The target was a metal-binding protein from Cyanophyceae: MSKHILFICKSCNAKSEQEHTSDPSDGTKLLNQLQILHQTWPHQADLEIREVGCLWTCSSPCAVAFSAPDKATYLFTQVPATESAKALLKFGEHYLASNDGTIPWKHFPEALQSASIAKIPSV

The starting nanobody, numbered sequentially rather than by an antibody scheme, was: QVQLQESGGGLVQAGGSLRLSCAASGNPEDLNLMGWYRQAPGKEREFVAAILSTGTANYADSVKGRFTISRDNAKNTVYLQMNSLKPEDTAVYYCASLLEDYWGQGTQVTVSS

Modelled complex:
Amino acid sequence: MSKHILFICKSCNAKSEQEHTSDPSDGTKLLNQLQILHQTWPHQADLEIREVGCLWTCSSPCAVAFSAPDKATYLFTQVPATESAKALLKFGEHYLASNDGTIPWKHFPEALQSASIAKIPSV
Amino acid sequence: QVQLQESGGGLVQAGGSLRLSCAASGNPEDLNLMGWYRQAPGKEREFVAAILSTGTANYADSVKGRFTISRDNAKNTVYLQMNSLKPEDTAVYYCASLLEDYWGQGTQVTVSS
């Protein structure tokens, strides 16, 4: 199977003004939860979680993107830092199974339906 | 609401074979990843094999080369062909859709020496 990647912005934080600098950023909180679930997920080798420093959407945390060769790319912003990790892997299962990256709306988990979404066609 | 039903378990001698089936009913078109898990007495449940609707499969290292997962999307049924069975394969085998938290009742597989 071609390499599928879930990009996640590690540094994005909705509460950067909160003065609690020892707390993980929202992006780091989400990444940590994803990594825990991903470790026991049967398709972990098929979908790489790749952290990035910035997806240029820092005003709209959390930001993640799904990309693979010959498939549409999905950018999600305003993804809640908590309780979204399972939803992202559920979407990832459908993304792995999609031939061209098209996923019917009914298969979007609820946490991702409330996010801001951009679909970028494959080239 | 999905219901999963396993069948095909039983007693078999070491080196033998069994084929497990898992029929999905209710609203199964929402299921994509389906898999098999097992739990031996006194042990935690462990992953055995999983398969996407496309036929892409993954296996635990302990069963690679001996077990084959397959599916028939028209019948909403997933199969686990278990060959070269060993006593350590003795467990209750569960069919599951892990992230949706659907689990079958389990079927006992016992491998005698």
């Amino acid at each position: 199977m071609s390499k599928h990647i879930l990009f996640i912005c590690k540094s994005c934080n909705a509460k950067s003004e909160q003065e609690h600098t020892s707390d993980p950023s929202d992006g780091t909180k989400l990444l940590n939860q994803l990594q825990i679930l991903h470790q026991t997920w049967p398709h972990q080798a098929d979908l790489e979680i790749r952290e990035v420093g910035c997806l240029w959407t820092c005003s709209s945390p959390c930001a993640v993107a799904f990309s693979a060769p010959d498939k549409a790319t999905y950018l999600f912003t305003q993804v809640p830092a908590t309780e979204s990790a399972k939803a992202l892997l559920k979407f990832g299962e459908h993304y792995l199974a999609s031939n061209d990256g098209t996923i019917p709306w009914k298969h979007f988990p609820e946490a991702l339906q409330s996010a801001s979404i951009a679909k970028i066609p494959s080239v | 609401q999905v219901q999963l039903q396993e069948s095909g378990g039983g007693l078999v001698q070491a080196g033998g074979s069994l084929r497990l089936s898992c029929a999905a009913s209710g609203n199964p078109e929402d299921l994509n990843l389906m898999g098999w898990y097992r739990q031996a007495p006194g042990k935690e449940r462990e992953f055995v094999a999983a398969i996407l609707s496309t036929g892409t499969a993954n296996y635990a290292d302990s069963v690679k080369g001996r077990f084959t997962i397959s599916r028939d999307n028209a019948k909403n049924t997933v199969y686990l062909q278990m060959n070269s069975l060993k006593p350590e394969d003795t467990a209750v085998y569960y069919c599951a859709s892990l992230l949706e938290d659907y689990w079958g009742q389990g079927t006992q597989v016992t491998v005698s020496s």

All structures and effects on binding were computed, not measured, and may be mistaken.

Round 1 changed Asn32 to Pro in the binder's CDR1, where the asparagine hydrogen-bonded to the backbone of target Glu93. The modelled interface improved greatly, and this became the parent sequence. Proline rested against target Glu93 and His94, so its rigid ring probably both fitted the helix surface and steadied the loop.

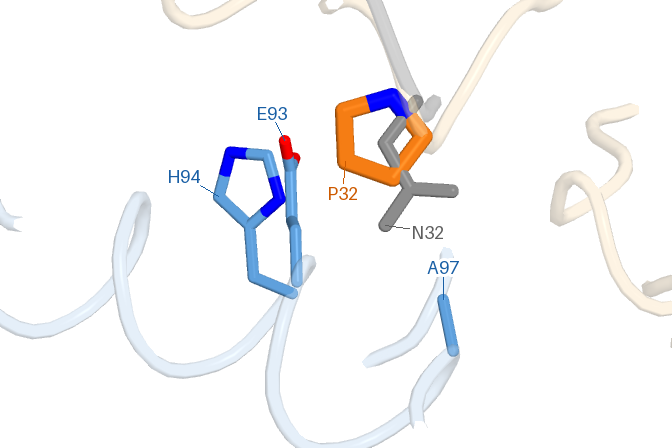
Asn32 to Pro, with the old side chain gray, the new one orange, and target Glu93, His94 and Ala97 blue. These views use one predicted model apiece and draw its polar contacts as dashes; some don't hold up in repeat predictions, and the text doesn't count them.

Round 2 changed Leu52 to His in CDR2, where leucine lay against target His43 and Leu96. The modelled interface deteriorated sharply. No reliable pose emerged, perhaps because a polar ring suited this partly hydrophobic patch poorly.

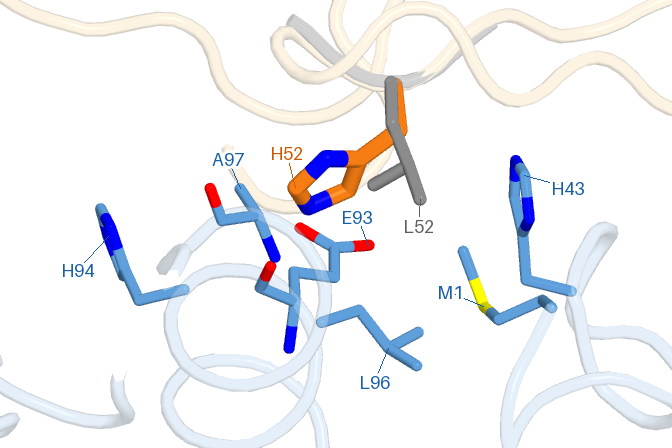
Leu52 to His, overlaid on the parent pose near target His43 and Leu96.

Round 3 paired Ile51 to Glu with Thr56 to Phe in CDR2. Ile51 grazed target His43, and Thr56 touched target Met1. A large deterioration followed, leaving the binder's placement uncertain. Either the new charge or the bulky ring could have been responsible.

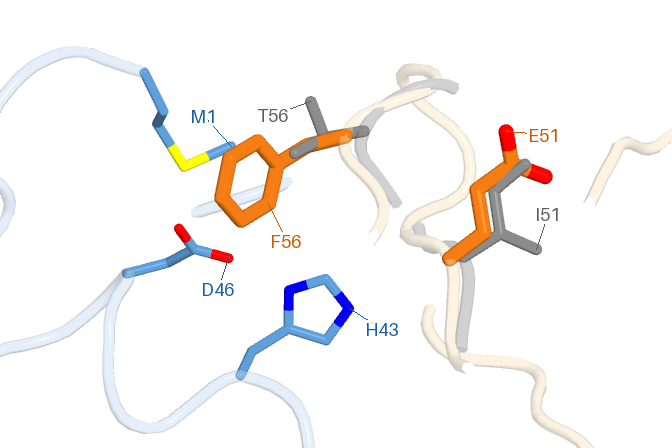
Ile51 to Glu and Thr56 to Phe, overlaid on the parent pose near target Met1, His43 and Asp46.

Round 4 tried Thr54 to Ser, at a CDR2 residue touching target Ala97. The modelled interface was essentially unchanged, and the parent sequence stayed. Serine kept the contact, suggesting the methyl group was dispensable, while binder Asn58 gained packing against target His43.

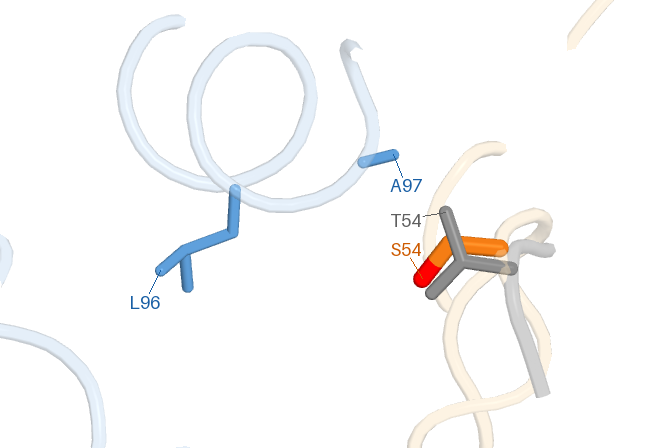
Thr54 to Ser beside target Leu96 and Ala97.

Round 5 combined Leu33 to Lys in CDR1 with Glu100 to Gln in CDR3. Leu33 contacted target Trp41, His43 and Glu93, and Glu100 sat near the like charge of that same glutamate. The modelled interface deteriorated severely, with no dependable pose. Burying a lysine may have cost more than easing the repulsion gained, but the edits were not separated.

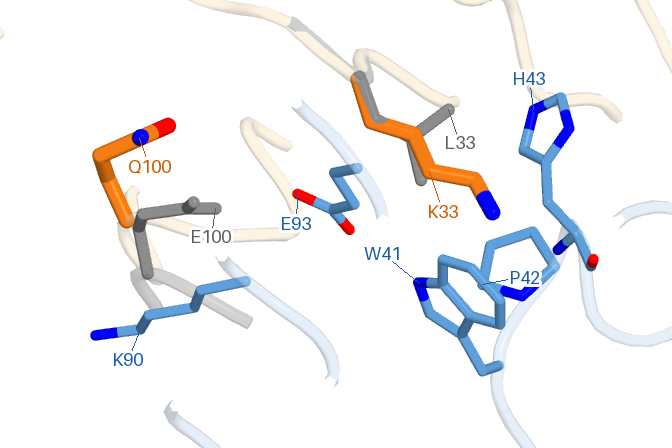
Leu33 to Lys and Glu100 to Gln, overlaid on the parent pose near target Trp41, His43, Lys90 and Glu93.

Round 6 made Leu33 to Asn and Thr56 to Val. The leucine met target Trp41, His43 and Glu93, and the threonine met target Met1. The modelled interface improved, and both edits entered the parent sequence. Asn33 packed against and hydrogen-bonded to target His43 and Glu93, while Val56 stayed on Met1. Binder Glu100 traded its proximity to target Glu93 for a salt bridge with target Lys90. An amide plausibly suited the polar pair, and valine the methionine, though neither edit could be credited alone.

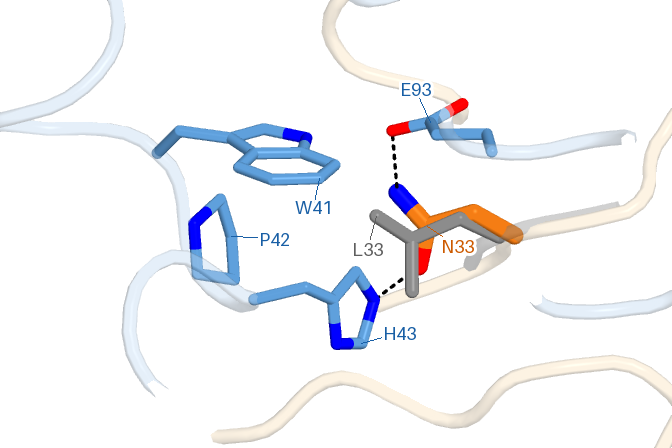
Leu33 to Asn among target Trp41, Pro42, His43 and Glu93.

Round 7 changed Ser53 to Ala in CDR2, where serine only brushed target Ala97. This brought a marked deterioration. Alanine made the same faint contact, but binder Glu100 lost its salt bridge. The hydroxyl may have supported the loop's shape, since local contacts explained little.

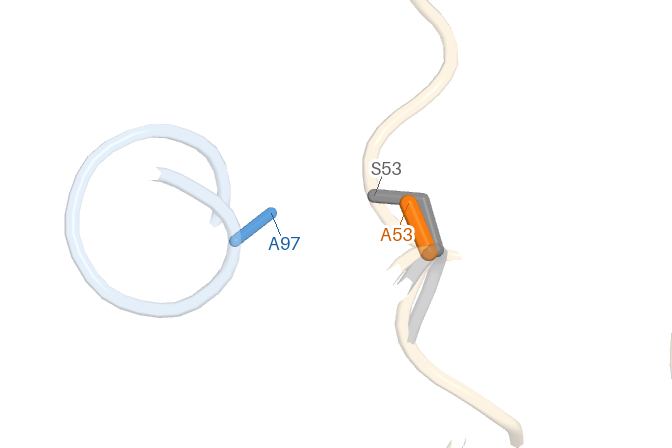
Ser53 to Ala near target Ala97.

Round 8 joined Leu52 to Asn with Ser53 to Val, altering the packing against target His43 and Leu96 and the light touch on Ala97. The modelled interface deteriorated greatly, and no convincing pose remained. Lost hydrophobic surface or a branched residue in the turn could have explained it.

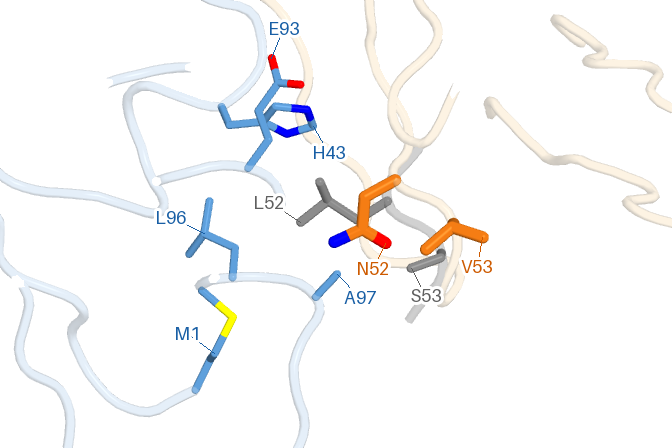
Leu52 to Asn and Ser53 to Val near target His43, Leu96 and Ala97.

Round 9 shortened Leu99 to Val in CDR3, where leucine nestled among target Trp41, Leu89, Lys90 and Glu93. The deterioration was large, and the binder could not be placed reliably. Valine was probably too short to reach the tryptophan and leucine.

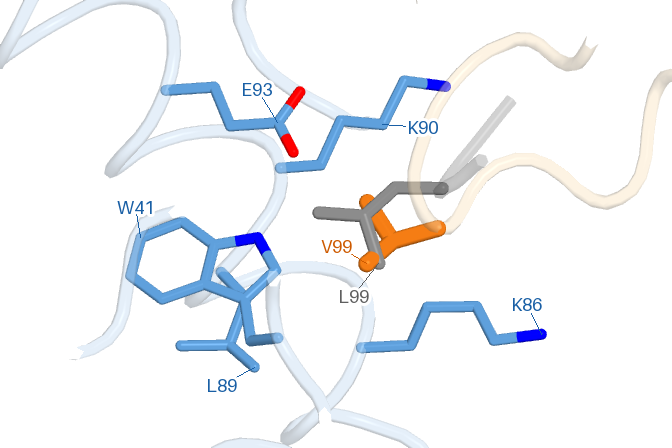
Leu99 to Val among target Trp41, Leu89, Lys90 and Glu93.

Round 10 changed Glu100 to Gly, at the residue salt-bridged to target Lys90. The modelled interface deteriorated steeply and had no settled pose. Glycine removed both charge and packing, and may also have loosened CDR3.

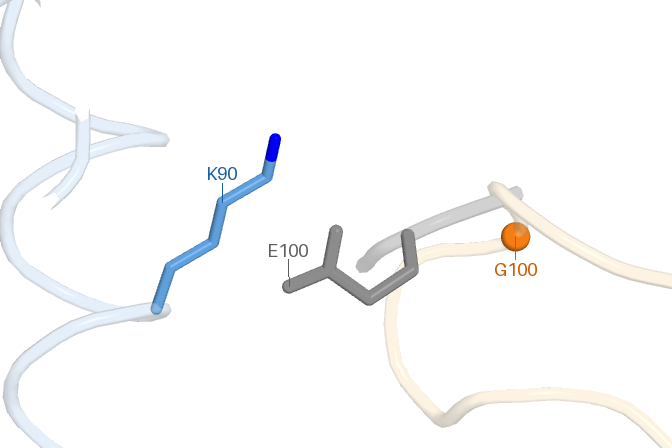
Glu100 to Gly, overlaid on the parent pose near target Lys90.

Round 11 tried Asn33 to Tyr, where the amide hydrogen-bonded to target His43 and Glu93. Severe deterioration left no trustworthy pose. The ring was likely too large to reproduce those bonds in the same space.

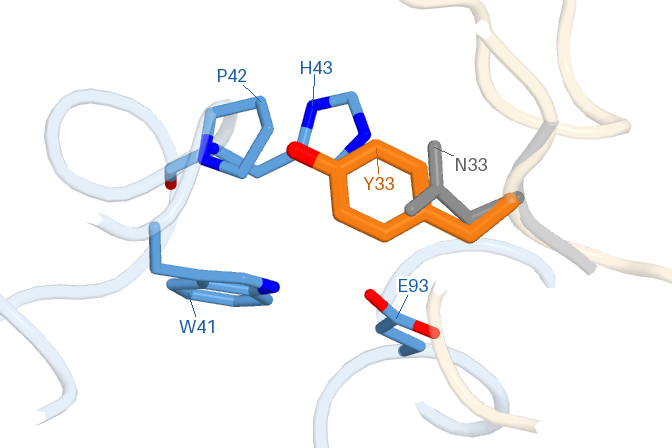
Asn33 to Tyr, overlaid on the parent pose near target His43 and Glu93.

Round 12 changed Thr54 to Asp against target Ala97. The modelled interface deteriorated badly, with the pose unresolved. A carboxylate presumably gained nothing from this nonpolar contact to repay the cost of shedding water.

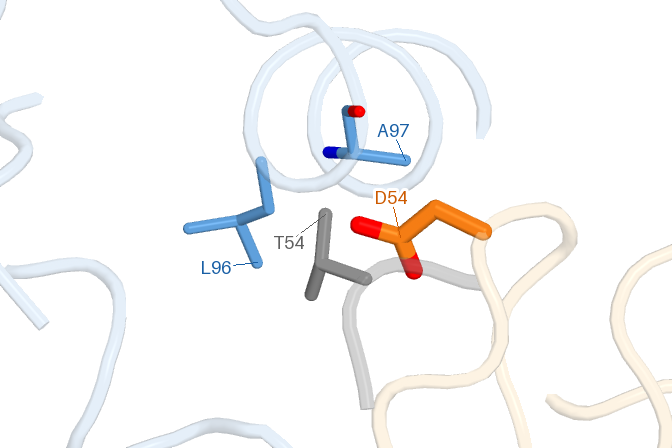
Thr54 to Asp beside target Leu96 and Ala97.

Round 13 combined Asn58 to Leu with Glu100 to Asp. Asn58, in CDR2, hydrogen-bonded to target His43, Asp46 and the Pro42 backbone, while Glu100 paired with target Lys90. The result was a large deterioration without a dependable pose. Leucine could not form those hydrogen bonds, and aspartate had less reach, so either may have contributed.

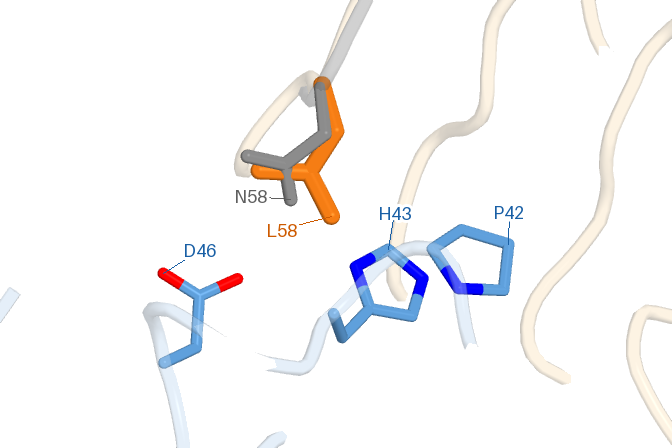
Asn58 to Leu, overlaid on the parent pose near target Pro42, His43 and Asp46.

Round 14 made Pro32 to Tyr and Leu99 to Val. Proline lay on target Glu93 and His94, and leucine on target Trp41, Leu89, Lys90 and Glu93. The modelled interface deteriorated sharply, and placement was uncertain. Val99 had done this alone, so little could be inferred about the tyrosine.

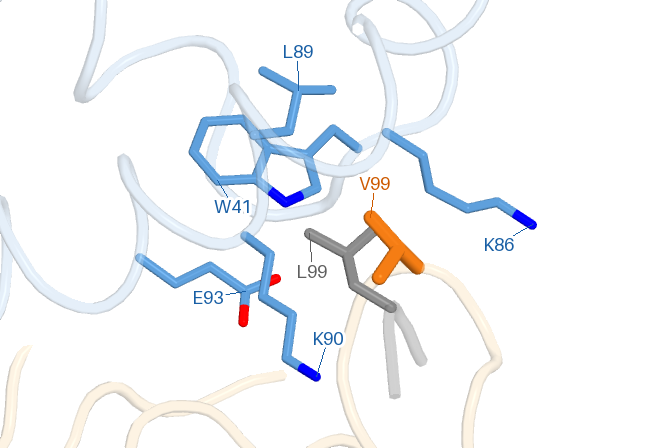
Leu99 to Val with target Trp41, Lys86, Leu89, Lys90 and Glu93.

Round 15 repeated Thr54 to Ser at the contact with target Ala97, now in a binder carrying Asn33 and Val56. The modelled interface improved, and Ser54 joined the parent sequence. Serine still touched Ala97, while binder Leu52 reached target Glu93 and binder Leu98 reached target Pro42. Asn33 lost its packing against target His43, and Glu100 left target Lys90 for the vicinity of Glu93. The smaller residue may have let the binder settle differently, a benefit that apparently depended on the surrounding sequence.

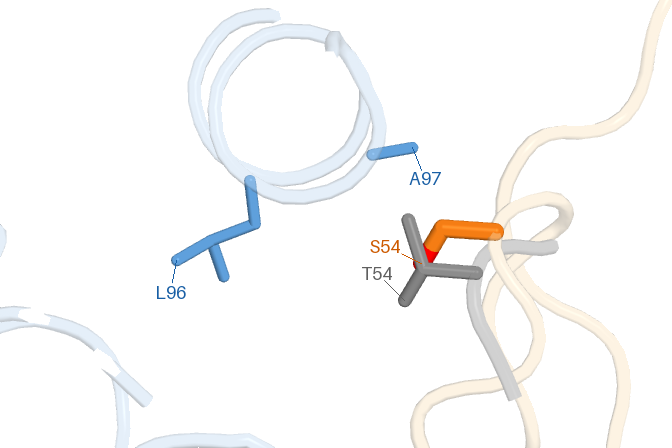
Thr54 to Ser with target Leu96 and Ala97.

Round 16 changed Ile51 to Asn, at a residue scarcely touching target His43. The modelled interface deteriorated greatly. That faint contact persisted and binder Glu100 no longer lay close to target Glu93, so the contacts offered no explanation. Isoleucine probably supported CDR2 from within the fold, which would also fit round 3.

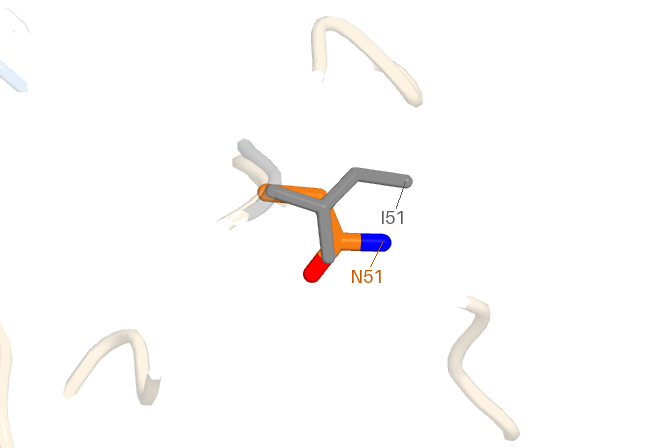
Ile51 to Asn, with no target residue near enough to draw.

Round 17 paired Asp30 to Val in CDR1 with Leu52 to Tyr. Asp30 touched target His107, and Leu52 touched target His43, Glu93 and Leu96. Deterioration was severe, with no reliable pose. Tyrosine may have crowded the site, though losing the aspartate could also have mattered.

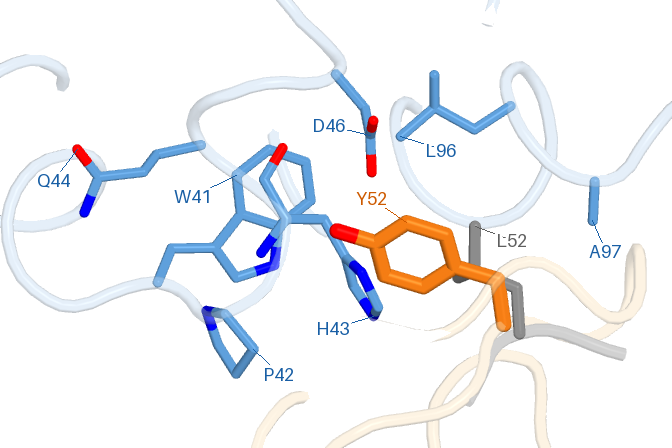
Leu52 to Tyr, overlaid on the parent pose near target His43, Leu96 and Ala97.

Round 18 made Leu98 to Phe and Leu99 to Phe in CDR3. Leu98 met target Pro42, and Leu99 met target Trp41, Lys86, Leu89, Lys90 and Glu93. The modelled interface deteriorated. Phe99 kept the same partners and Phe98 added target Trp41, suggesting that the rings could be accommodated but together fitted less well.

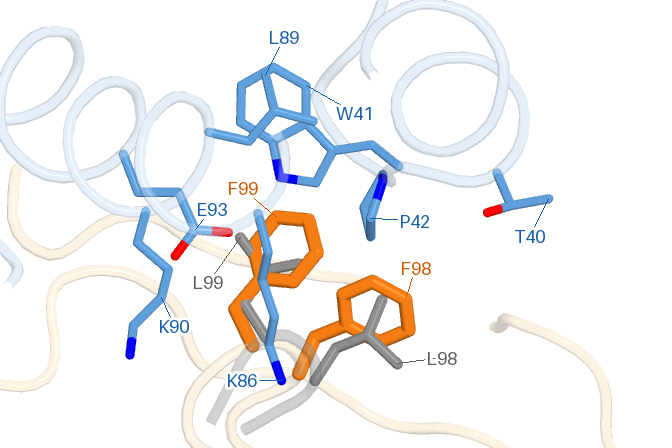
Leu98 to Phe and Leu99 to Phe near target Trp41, Pro42, Leu89 and Lys90.

Round 19 returned Pro32 to Asn, where proline rested on target Glu93 and His94. A large deterioration followed. Asparagine kept only His94, and binder Glu29 replaced Asp30 against target His107. The backbone of binder Leu99 gained a hydrogen bond to target Lys86, and Glu100 regained its bridge to target Lys90, but these apparently could not replace proline's fit and rigidity.

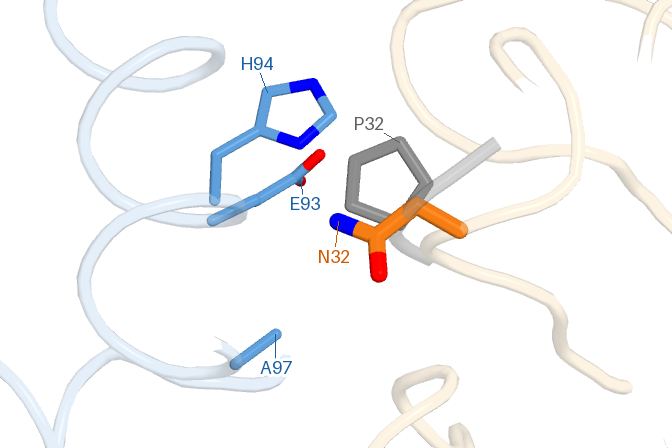
Pro32 to Asn near target Glu93, His94 and Ala97.

The best design came from round 15 and carried Asn32 to Pro, Leu33 to Asn, Thr54 to Ser and Thr56 to Val. Its modelled interface was confidently placed and greatly improved over the start. Its sequence was: QVQLQESGGGLVQAGGSLRLSCAASGNPEDLPNMGWYRQAPGKEREFVAAILSSGVANYADSVKGRFTISRDNAKNTVYLQMNSLKPEDTAVYYCASLLEDYWGQGTQVTVSS

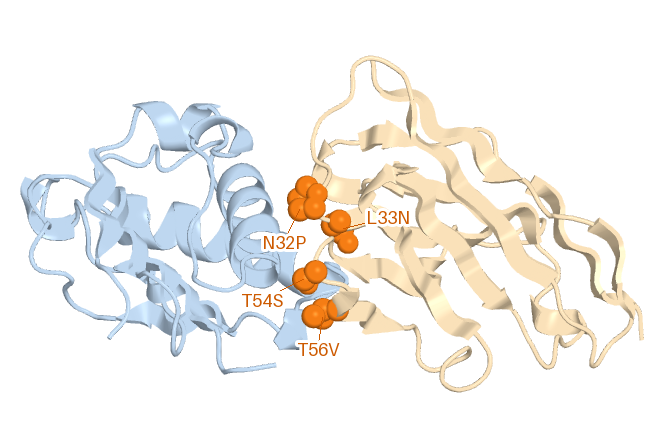
The final complex, with the target pale blue, the binder pale orange and side chains differing from the start as orange spheres.

The predictions favored a binder spanning the target's Trp41 to His43 loop and the helix around Glu93. In CDR1 they favored proline at 32, the best-supported edit, and a small amide at 33 bonding to target His43 and Glu93. Binder Leu52 and Leu99 supplied medium-sized hydrophobic packing, while Phe47, Ala50 and Leu98 covered target Pro42. Binder Asn58 supplied hydrogen bonds to target His43 and Asp46. The preferred CDR2 also kept Ile51 and Ser53, with a small neutral residue at 54 and valine at 56. Glutamate remained at 100, although its salt bridge was not required.

The predictions disfavored tyrosine at binder position 33, a polar residue at 51, histidine at 52, alanine at 53, negative charge at 54, a shorter side chain at 99 and glycine at 100. Every variant that introduced an aromatic ring fared worse, though most carried a second edit, so close fit appeared to count for more than added bulk.